# Minibinder design against protease inhibitor Inh from Wenxinia saemankumensis

Target sequence: MIVPPEPVELEAGLPFMGSWDCDGMARMTFRPDGYDQGGVVLTYAQLEEIVPGRMWGIVMTDGYVVTVEADGSDWLTWHSPQSGDTFRCRRIEEG

Starting binder: NLKKVIEIFKKILKVVIERIKENLSEEKKKIAEKMLKLVDEITVENLEKSEEILEELAEDVEELEEELSEKERKQLIFNIRVLLLAVKVEKASQ

This is the structural model for those sequences.
């Protein structure tokens, strides 16, 4: 029997936290306790900082990987190294 | 953690190269096979060599370029860039 990794919680202050509108796709939302990709909710297994303060690799508990690169407070480049999809995302303000 | 970044993205890069290789001409398949051998040599124990390997891999993508879709080319370059940035950051910290 394969034991899935235990979910981890991420820091709320990370630059990629919040909601993002990506290139006409459904919205992407990073919360401390999980990631919502267009209505599909995943939990985090691992966070790796690739470039300090700017780029991260995020591994989900099901093995899915997302790379995010912050560009100021309002823009995020979202990339799946497994599928090759890349989106430029704009932060959606709460309101 | 650099070791984990390298471990994760090496595996993904190999899968990507293998998938792309299947649709290449025989001439270009030889380049992809060289790239797979180079990826196996990337290691945290030799960052200088790993940086040189990653720079060579980026050049090898240019040799494949005529037979790659734009998406395939971007995927290869991005995966190589992630590893190269990780290696460079770790070198600077030493």
């Amino acid at each position: 029997m394969i034991v899935p990794p235990e979910p981890v919680e991420l820091e709320a202050g990370l630059p990629f936290m919040g909601s993002w509108d990506c290139d006409g796709m459904a919205r992407m939302t990073f919360r401390p306790d999980g990631y919502d990709q267009g209505g599909v909710v995943l939990t985090y297994a691992q966070l790796e900082e690739i470039v300090p303060g700017r780029m991260w690799g995020i591994v989900m508990t099901d093995g899915y990987v997302v790379t995010v690169e912050a560009d100021g407070s309002d823009w995020l480049t979202w990339h799946s190294p497994q599928s090759g999809d890349t989106f430029r995302c704009r932060r959606i303000e709460e309101g | 953690n650099l070791k984990k970044v390298i471990e994760i993205f090496k595996k993904i890069l190999k899968v990507v190269i293998e998938r792309i290789k299947e649709n290449l001409s025989e001439e270009k398949k030889k380049i992809a096979e060289k790239m797979l051998k180079l990826v196996d040599e990337i290691t945290v124990e030799n960052l200088e060599k790993s940086e040189e390997i990653l720079e060579e891999l980026a050049e090898d993508v240019e040799e494949l370029e005529e037979e790659l879709s734009e998406k395939e080319r971007k995927q290869l370059i991005f995966n190589i860039r992630v590893l190269l940035l990780a290696v460079k950051v770790e070198k600077a910290s030493q």

All structures and binding outcomes described here were computed, and none was measured.

## Step 1: I17V

With I17V, the design ranked higher than the starting binder and became the current lead. Neither isoleucine nor valine at this helix 1 position made steady contact with the target. Elsewhere, binder Lys71 gained packing against target Asp85 and binder Leu85 lost its contact with target Met55, but these shifts offered no clear explanation.

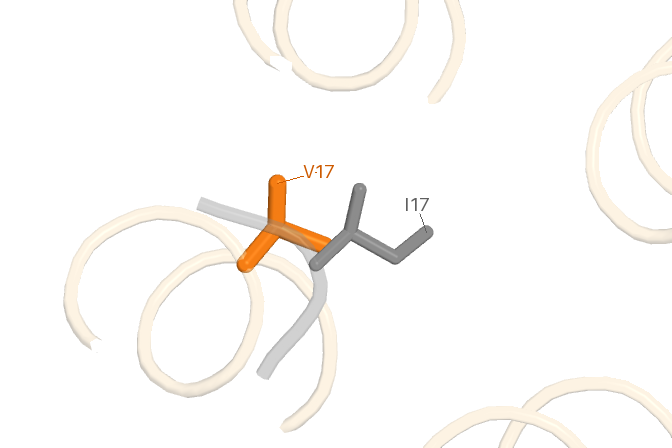
I17V, with no target residue near enough to draw; close-ups show the old side chain in gray, the new in orange and target residues in blue. The close-ups each come from a single predicted structure, whose polar contacts are dashed; the text goes by what most predictions agree on, which may be fewer bonds.

## Step 2: L2T+F78Y

Predicted affinity rose with L2T+F78Y, and both mutations were carried forward. In helix 1, Leu2 had only grazed target Glu49 and Ile50, and threonine made no lasting contact. In helix 4, Tyr78 covered target Met55, Thr67 and His79, as phenylalanine had. Binder Ile8 and Asn79 gained packing on target Val59 and Pro81, respectively, and binder Arg81 formed a salt bridge with target Glu69. This step alone could not divide the credit between the mutations.

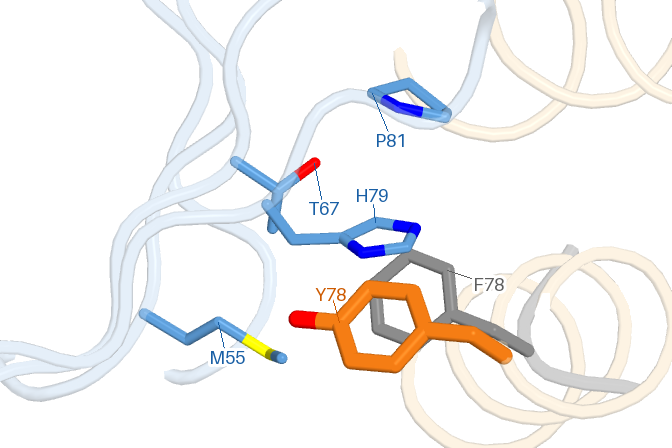
F78Y with target Met55, Thr67, His79 and Pro81.

## Step 3: K4V+N79T

The K4V+N79T variant scored far below the current lead and was dropped. Lys4, in helix 1, had rested against target Glu48, while Asn79, in helix 4, had packed on target Pro81 and hydrogen-bonded to its backbone. The variant could not be placed confidently on the target. Both replacements are shorter and beta-branched and may have lacked the reach, though either could have caused the loss.

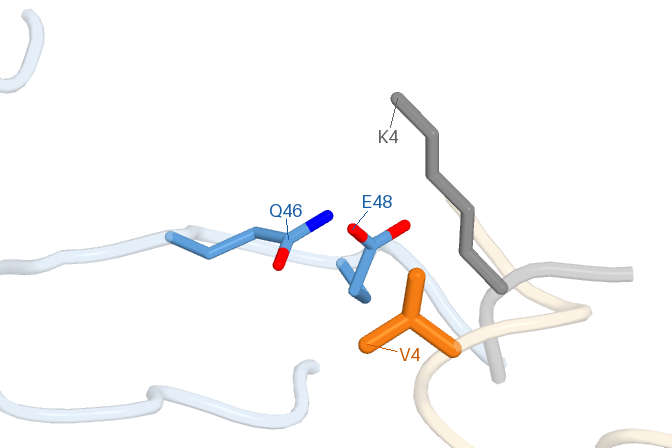
K4V with target Gln46 and Glu48.

## Step 4: V82F

V82F was predicted to be strongly deleterious and was not kept. Val82, in helix 4, had packed against Ile50 on a target strand, and with phenylalanine no reliable binding mode emerged. The ring was probably too large for a space that valine fitted.

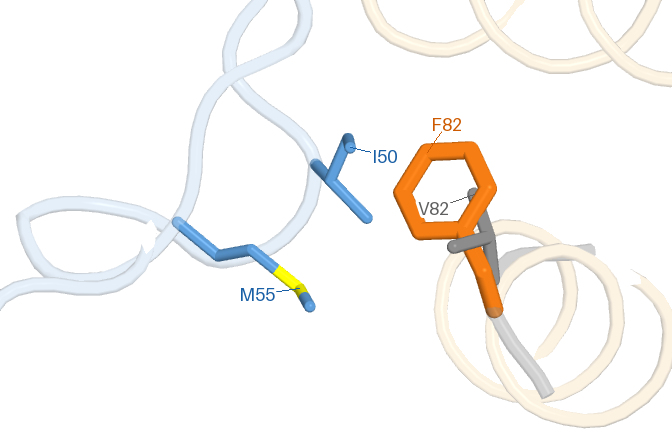
V82F overlaid on the earlier design's pose, with target Ile50 and Met55.

## Step 5: Q75Y

Predicted affinity fell sharply with Q75Y, so glutamine stayed. From helix 4, Gln75 had hydrogen-bonded to the backbone of target loop residues Pro81 and Gln82 and packed on target Gly84. The tyrosine variant had no dependable pose, plausibly because a rigid ring could not reproduce the bonds of a flexible amide.

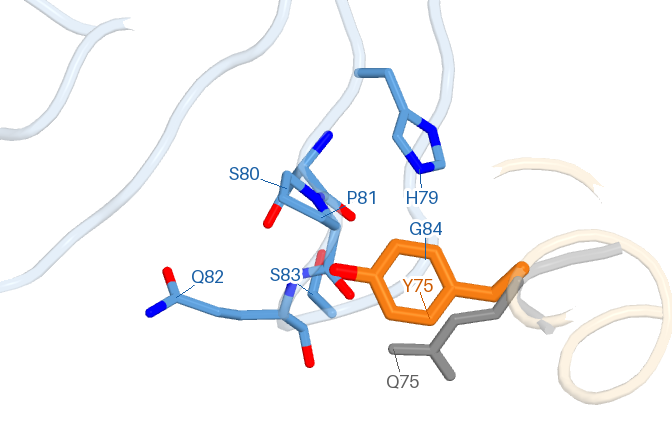
Q75Y overlaid on the earlier design's pose, with target His79 through Gly84.

## Step 6: N1S

N1S strengthened the modelled interaction and joined the current lead. Both asparagine and serine at the binder's N-terminus hydrogen-bonded to target Glu48 through their own backbone. Since that bond did not depend on the side chain, the contacts left the gain unexplained.

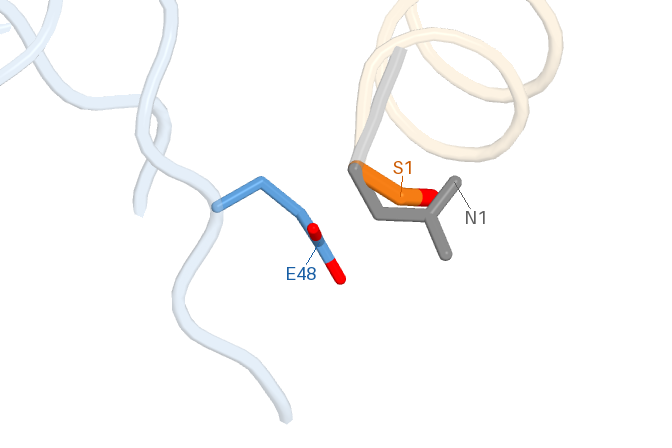
N1S with target Glu48.

## Step 7: Y78F

The Y78F reversion ranked lower, and tyrosine was retained. In the current lead's model, Tyr78 lay against target His79 and Thr86, whereas phenylalanine lay against target Met55, Thr67 and His79. Further along helix 4, binder Leu85 and Val89 lost their respective contacts with target Val51 and Pro52. This isolated a predicted benefit of the hydroxyl, perhaps through its effect on how the helix sat.

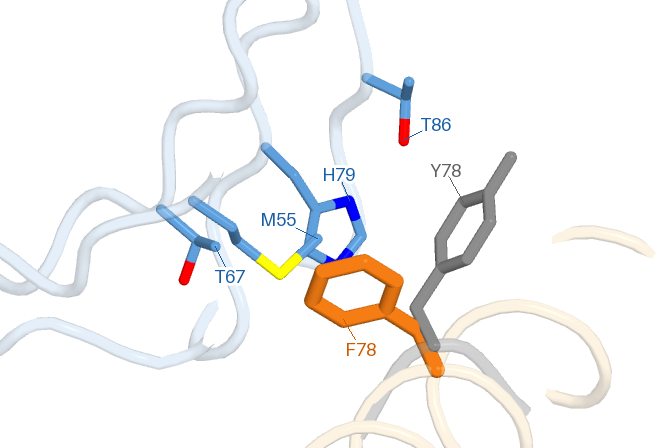
Y78F with target Met55, Thr67, His79 and Thr86.

## Step 8: Q75A

Q75A weakened the modelled interaction and was set aside. Alanine only brushed target Pro81, Ser83 and Gly84, and glutamine's hydrogen bonds to the loop backbone were gone. Binder Lys71 also lost its packing on target Gly84, as did binder Asn79 on target Pro81. The penalty was smaller than with tyrosine, suggesting that a small residue could still fit but could not hold the loop.

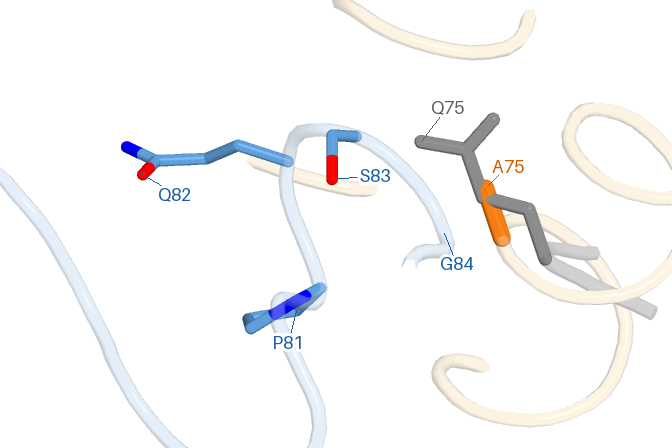
Q75A with target Pro81, Gln82, Ser83 and Gly84.

## Step 9: Q75L

With Q75L, the design ranked far lower and was discarded. No convincing complex was predicted. Leucine is close to glutamine in size, but its side chain is branched and cannot hydrogen-bond to target Pro81 or Gln82. Together with the tyrosine and alanine results, this suggested that losing the amide was costly, and that putting hydrophobic bulk against the polar backbone cost more.

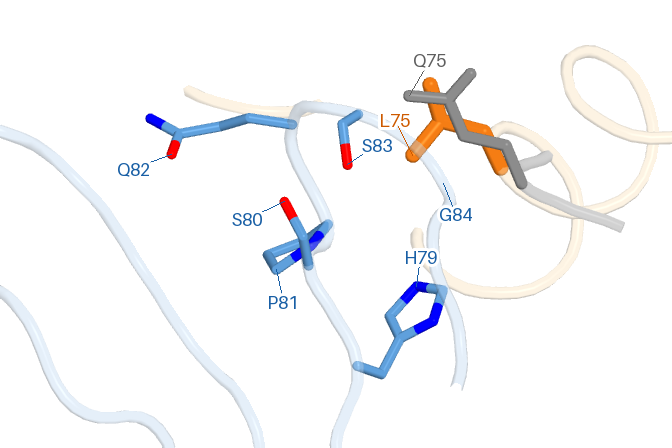
Q75L with target His79 through Gly84.

## Step 10: R81D

R81D caused a large drop in predicted affinity and was rejected. Arg81, in helix 4, had formed a salt bridge with target Glu69, while aspartate made no persistent contact. Binder Phe9 gained packing on target Thr67 and binder Tyr78 a hydrogen bond to it, but binder Ile8, Leu85 and Val89 lost their respective contacts with target Val59, Val51 and Pro52. Replacing a long cation with a short anion near a glutamate probably turned attraction into repulsion and shifted the binder.

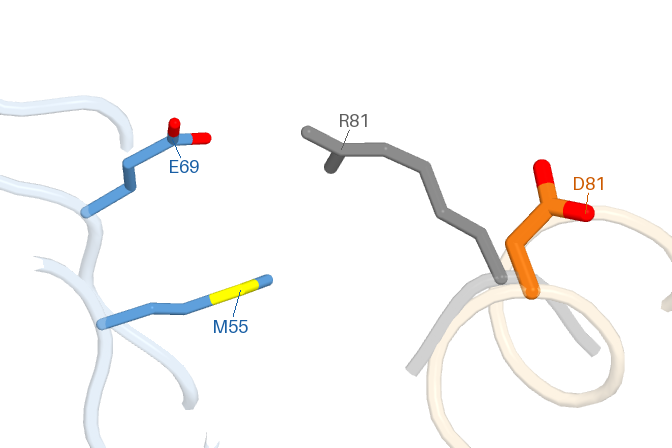
R81D with target Met55 and Glu69.

## Step 11: N79F

The modelled interaction became much weaker with N79F, and asparagine remained. Asn79 had both packed on target Pro81 and hydrogen-bonded to its backbone, whereas the phenylalanine variant gave no trustworthy pose. As with Gln75, a side-chain amide seemed to suit this loop. That reading also fitted K4V+N79T, without proving that N79T was responsible there.

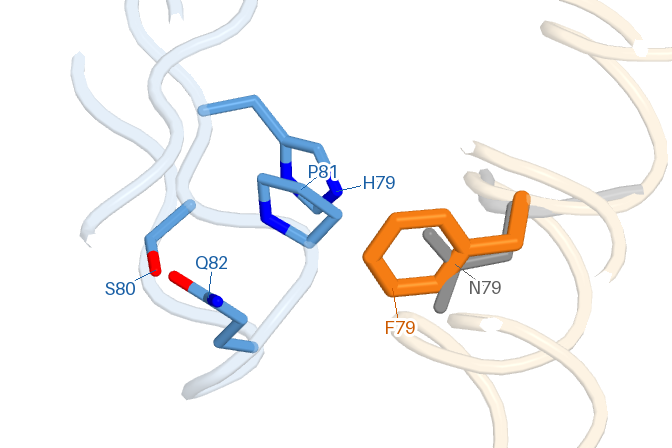
N79F overlaid on the earlier design's pose, with target His79, Ser80, Pro81 and Gln82.

## Step 12: F9Y

F9Y was predicted to be beneficial, and the variant became the current lead. From helix 1, tyrosine kept phenylalanine's packing on target Ile50 and Pro81 and added a hydrogen bond to target Thr67. The gain likely came from giving the threonine a polar partner while leaving the ring's hydrophobic contacts intact.

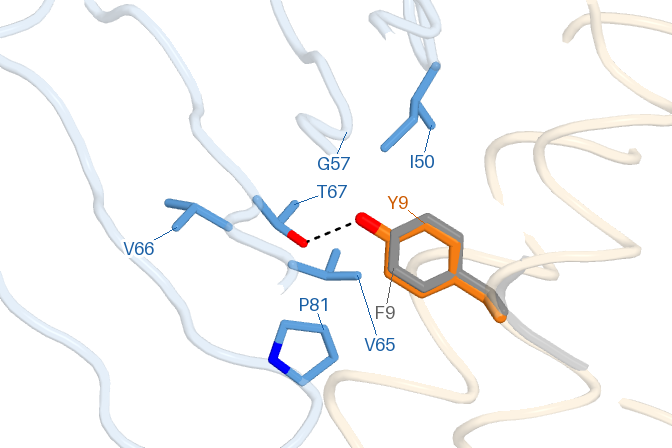
F9Y with target Ile50, Gly57, Val65, Val66, Thr67 and Pro81.

## Step 13: Y78F

Made alongside Tyr9, Y78F scored below the current lead and was not adopted. Tyr78 had touched target Met55, Thr67 and His79, and phenylalanine kept only the latter two. Binder Val89 also lost contact with target Val51. Both reversions thus reduced packing further along helix 4, consistent with tyrosine helping to seat it, although the hydroxyl showed no hydrogen bond to the target in either comparison.

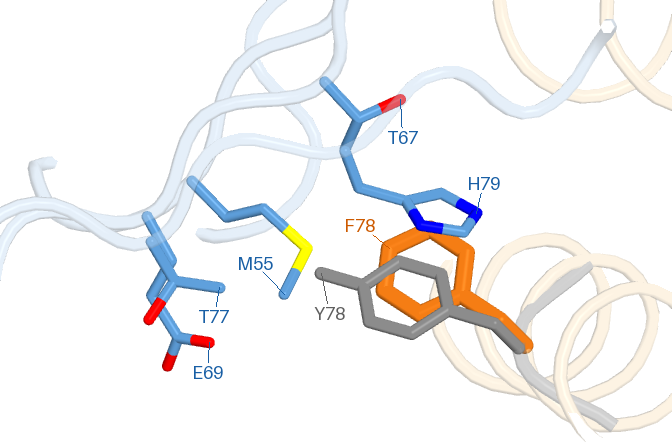
Y78F with target Met55, Thr67, Glu69, Thr77 and His79.

## Step 14: Y9A+R19H

Y9A+R19H lowered predicted affinity steeply, and neither mutation was kept. The variant had no well-defined position on the target. Alanine removed the ring that had packed on target Ile50 and Pro81, along with the hydroxyl bonded to target Thr67. Arg19, also in helix 1, had merely skimmed target Gln82. Y9A was therefore the likelier cause, but it was not tested alone.

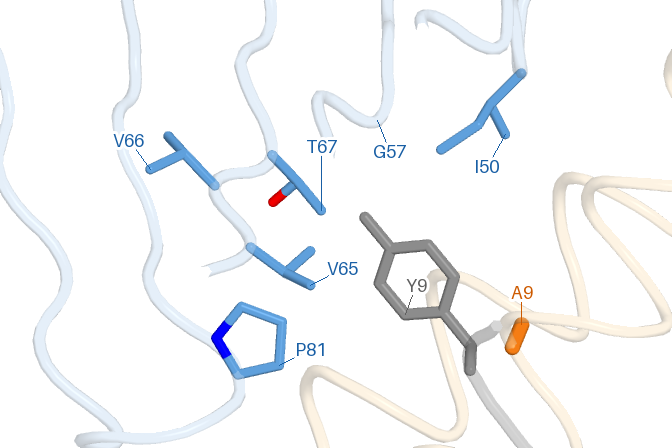
Y9A with target Ile50, Gly57, Val65, Val66, Thr67 and Pro81.

## Step 15: Y78N

The Y78N design ranked far below the current lead and was abandoned. Tyrosine had spanned target Met55, Thr67 and His79, and with asparagine the predicted placement was uncertain. Since phenylalanine had cost less, the aromatic surface appeared to be the main requirement, with the hydroxyl a further advantage.

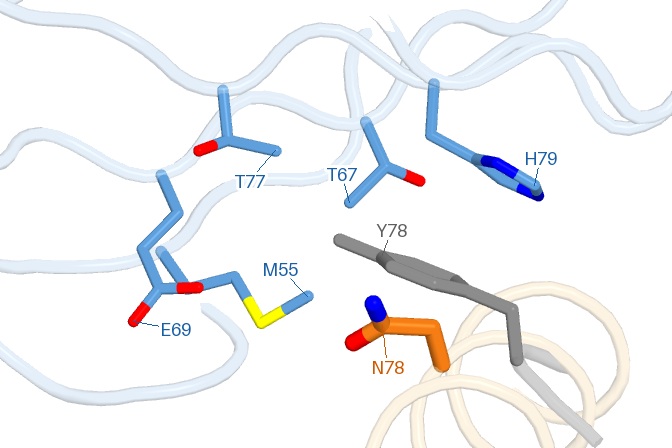
Y78N with target Met55, Thr67, Glu69, Thr77 and His79.

## Step 16: T2Q

T2Q was predicted to be roughly neutral, so the current lead kept threonine. Thr2 had no stable contact, whereas glutamine hydrogen-bonded to the backbone of target Glu49 and Ile50. Binder Val89 meanwhile lost its packing on target Val51. The changes may have cancelled out, or bonds at the end of helix 1 may have added little over bonds to water.

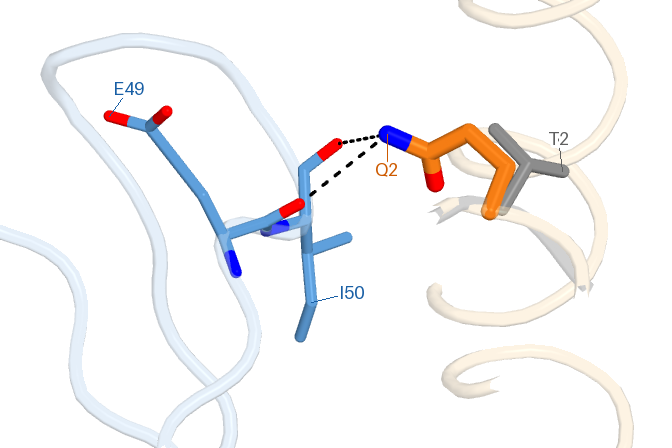
T2Q with target Glu49 and Ile50.

## Step 17: V82D

Predicted affinity plunged with V82D, and valine stayed in place. Val82 had packed on target Ile50, and the aspartate variant could not be positioned with confidence. Burying a charge against isoleucine was probably unfavorable. Taken with V82F, this suggested that the position needed a side chain both compact and nonpolar.

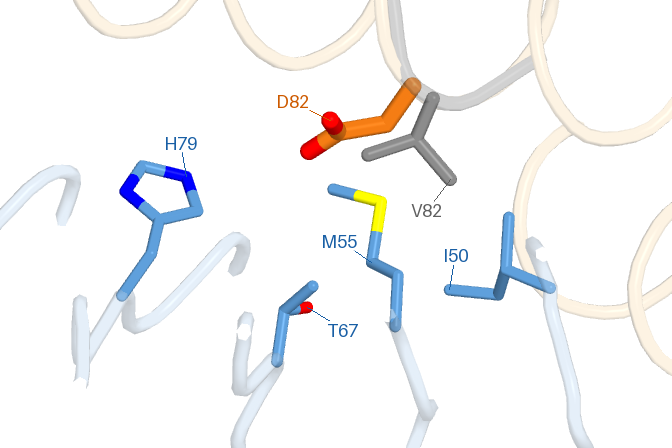
V82D overlaid on the earlier design's pose, with target Ile50, Met55, Thr67 and His79.

## Final design: N1S+L2T+F9Y+I17V+F78Y

The best design overall was the one from step 12. It ranked far above the starting binder, and its interface was predicted with confidence.

Final sequence: STKKVIEIYKKILKVVVERIKENLSEEKKKIAEKMLKLVDEITVENLEKSEEILEELAEDVEELEEELSEKERKQLIYNIRVLLLAVKVEKASQ

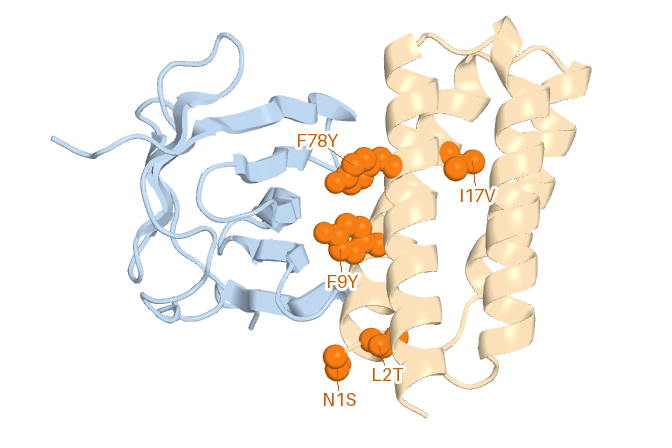
The final complex, with the target in pale blue, the binder in pale orange and side chains that differ from the start as orange spheres.

## What the target wants from a binder

The predictions favored closely fitted packing from helices 1 and 4. Tyrosine was preferred at binder position 9, covering target Ile50 and Pro81 and bonding to Thr67, and at binder position 78, against target Met55, Thr67 and His79. Binder position 82 suited a compact, nonpolar valine against target Ile50. Binder Val5, Ile12, Leu85 and Val89 extended the hydrophobic contact but were never varied.

Around that packing, the models favored amides at binder Gln75 and Asn79 for the backbone of the target's Pro81 loop, and a positive charge at binder Arg81 opposite target Glu69. Binder Lys71 made another salt bridge, with target Asp85, though its value was untested.

The predictions argued against replacing those amides with hydrophobic residues, reversing the charge at binder position 81, removing the ring at 78 and probably at 9, and putting bulk or negative charge at 82. Extra hydrogen bonds from binder position 2 brought no net predicted gain.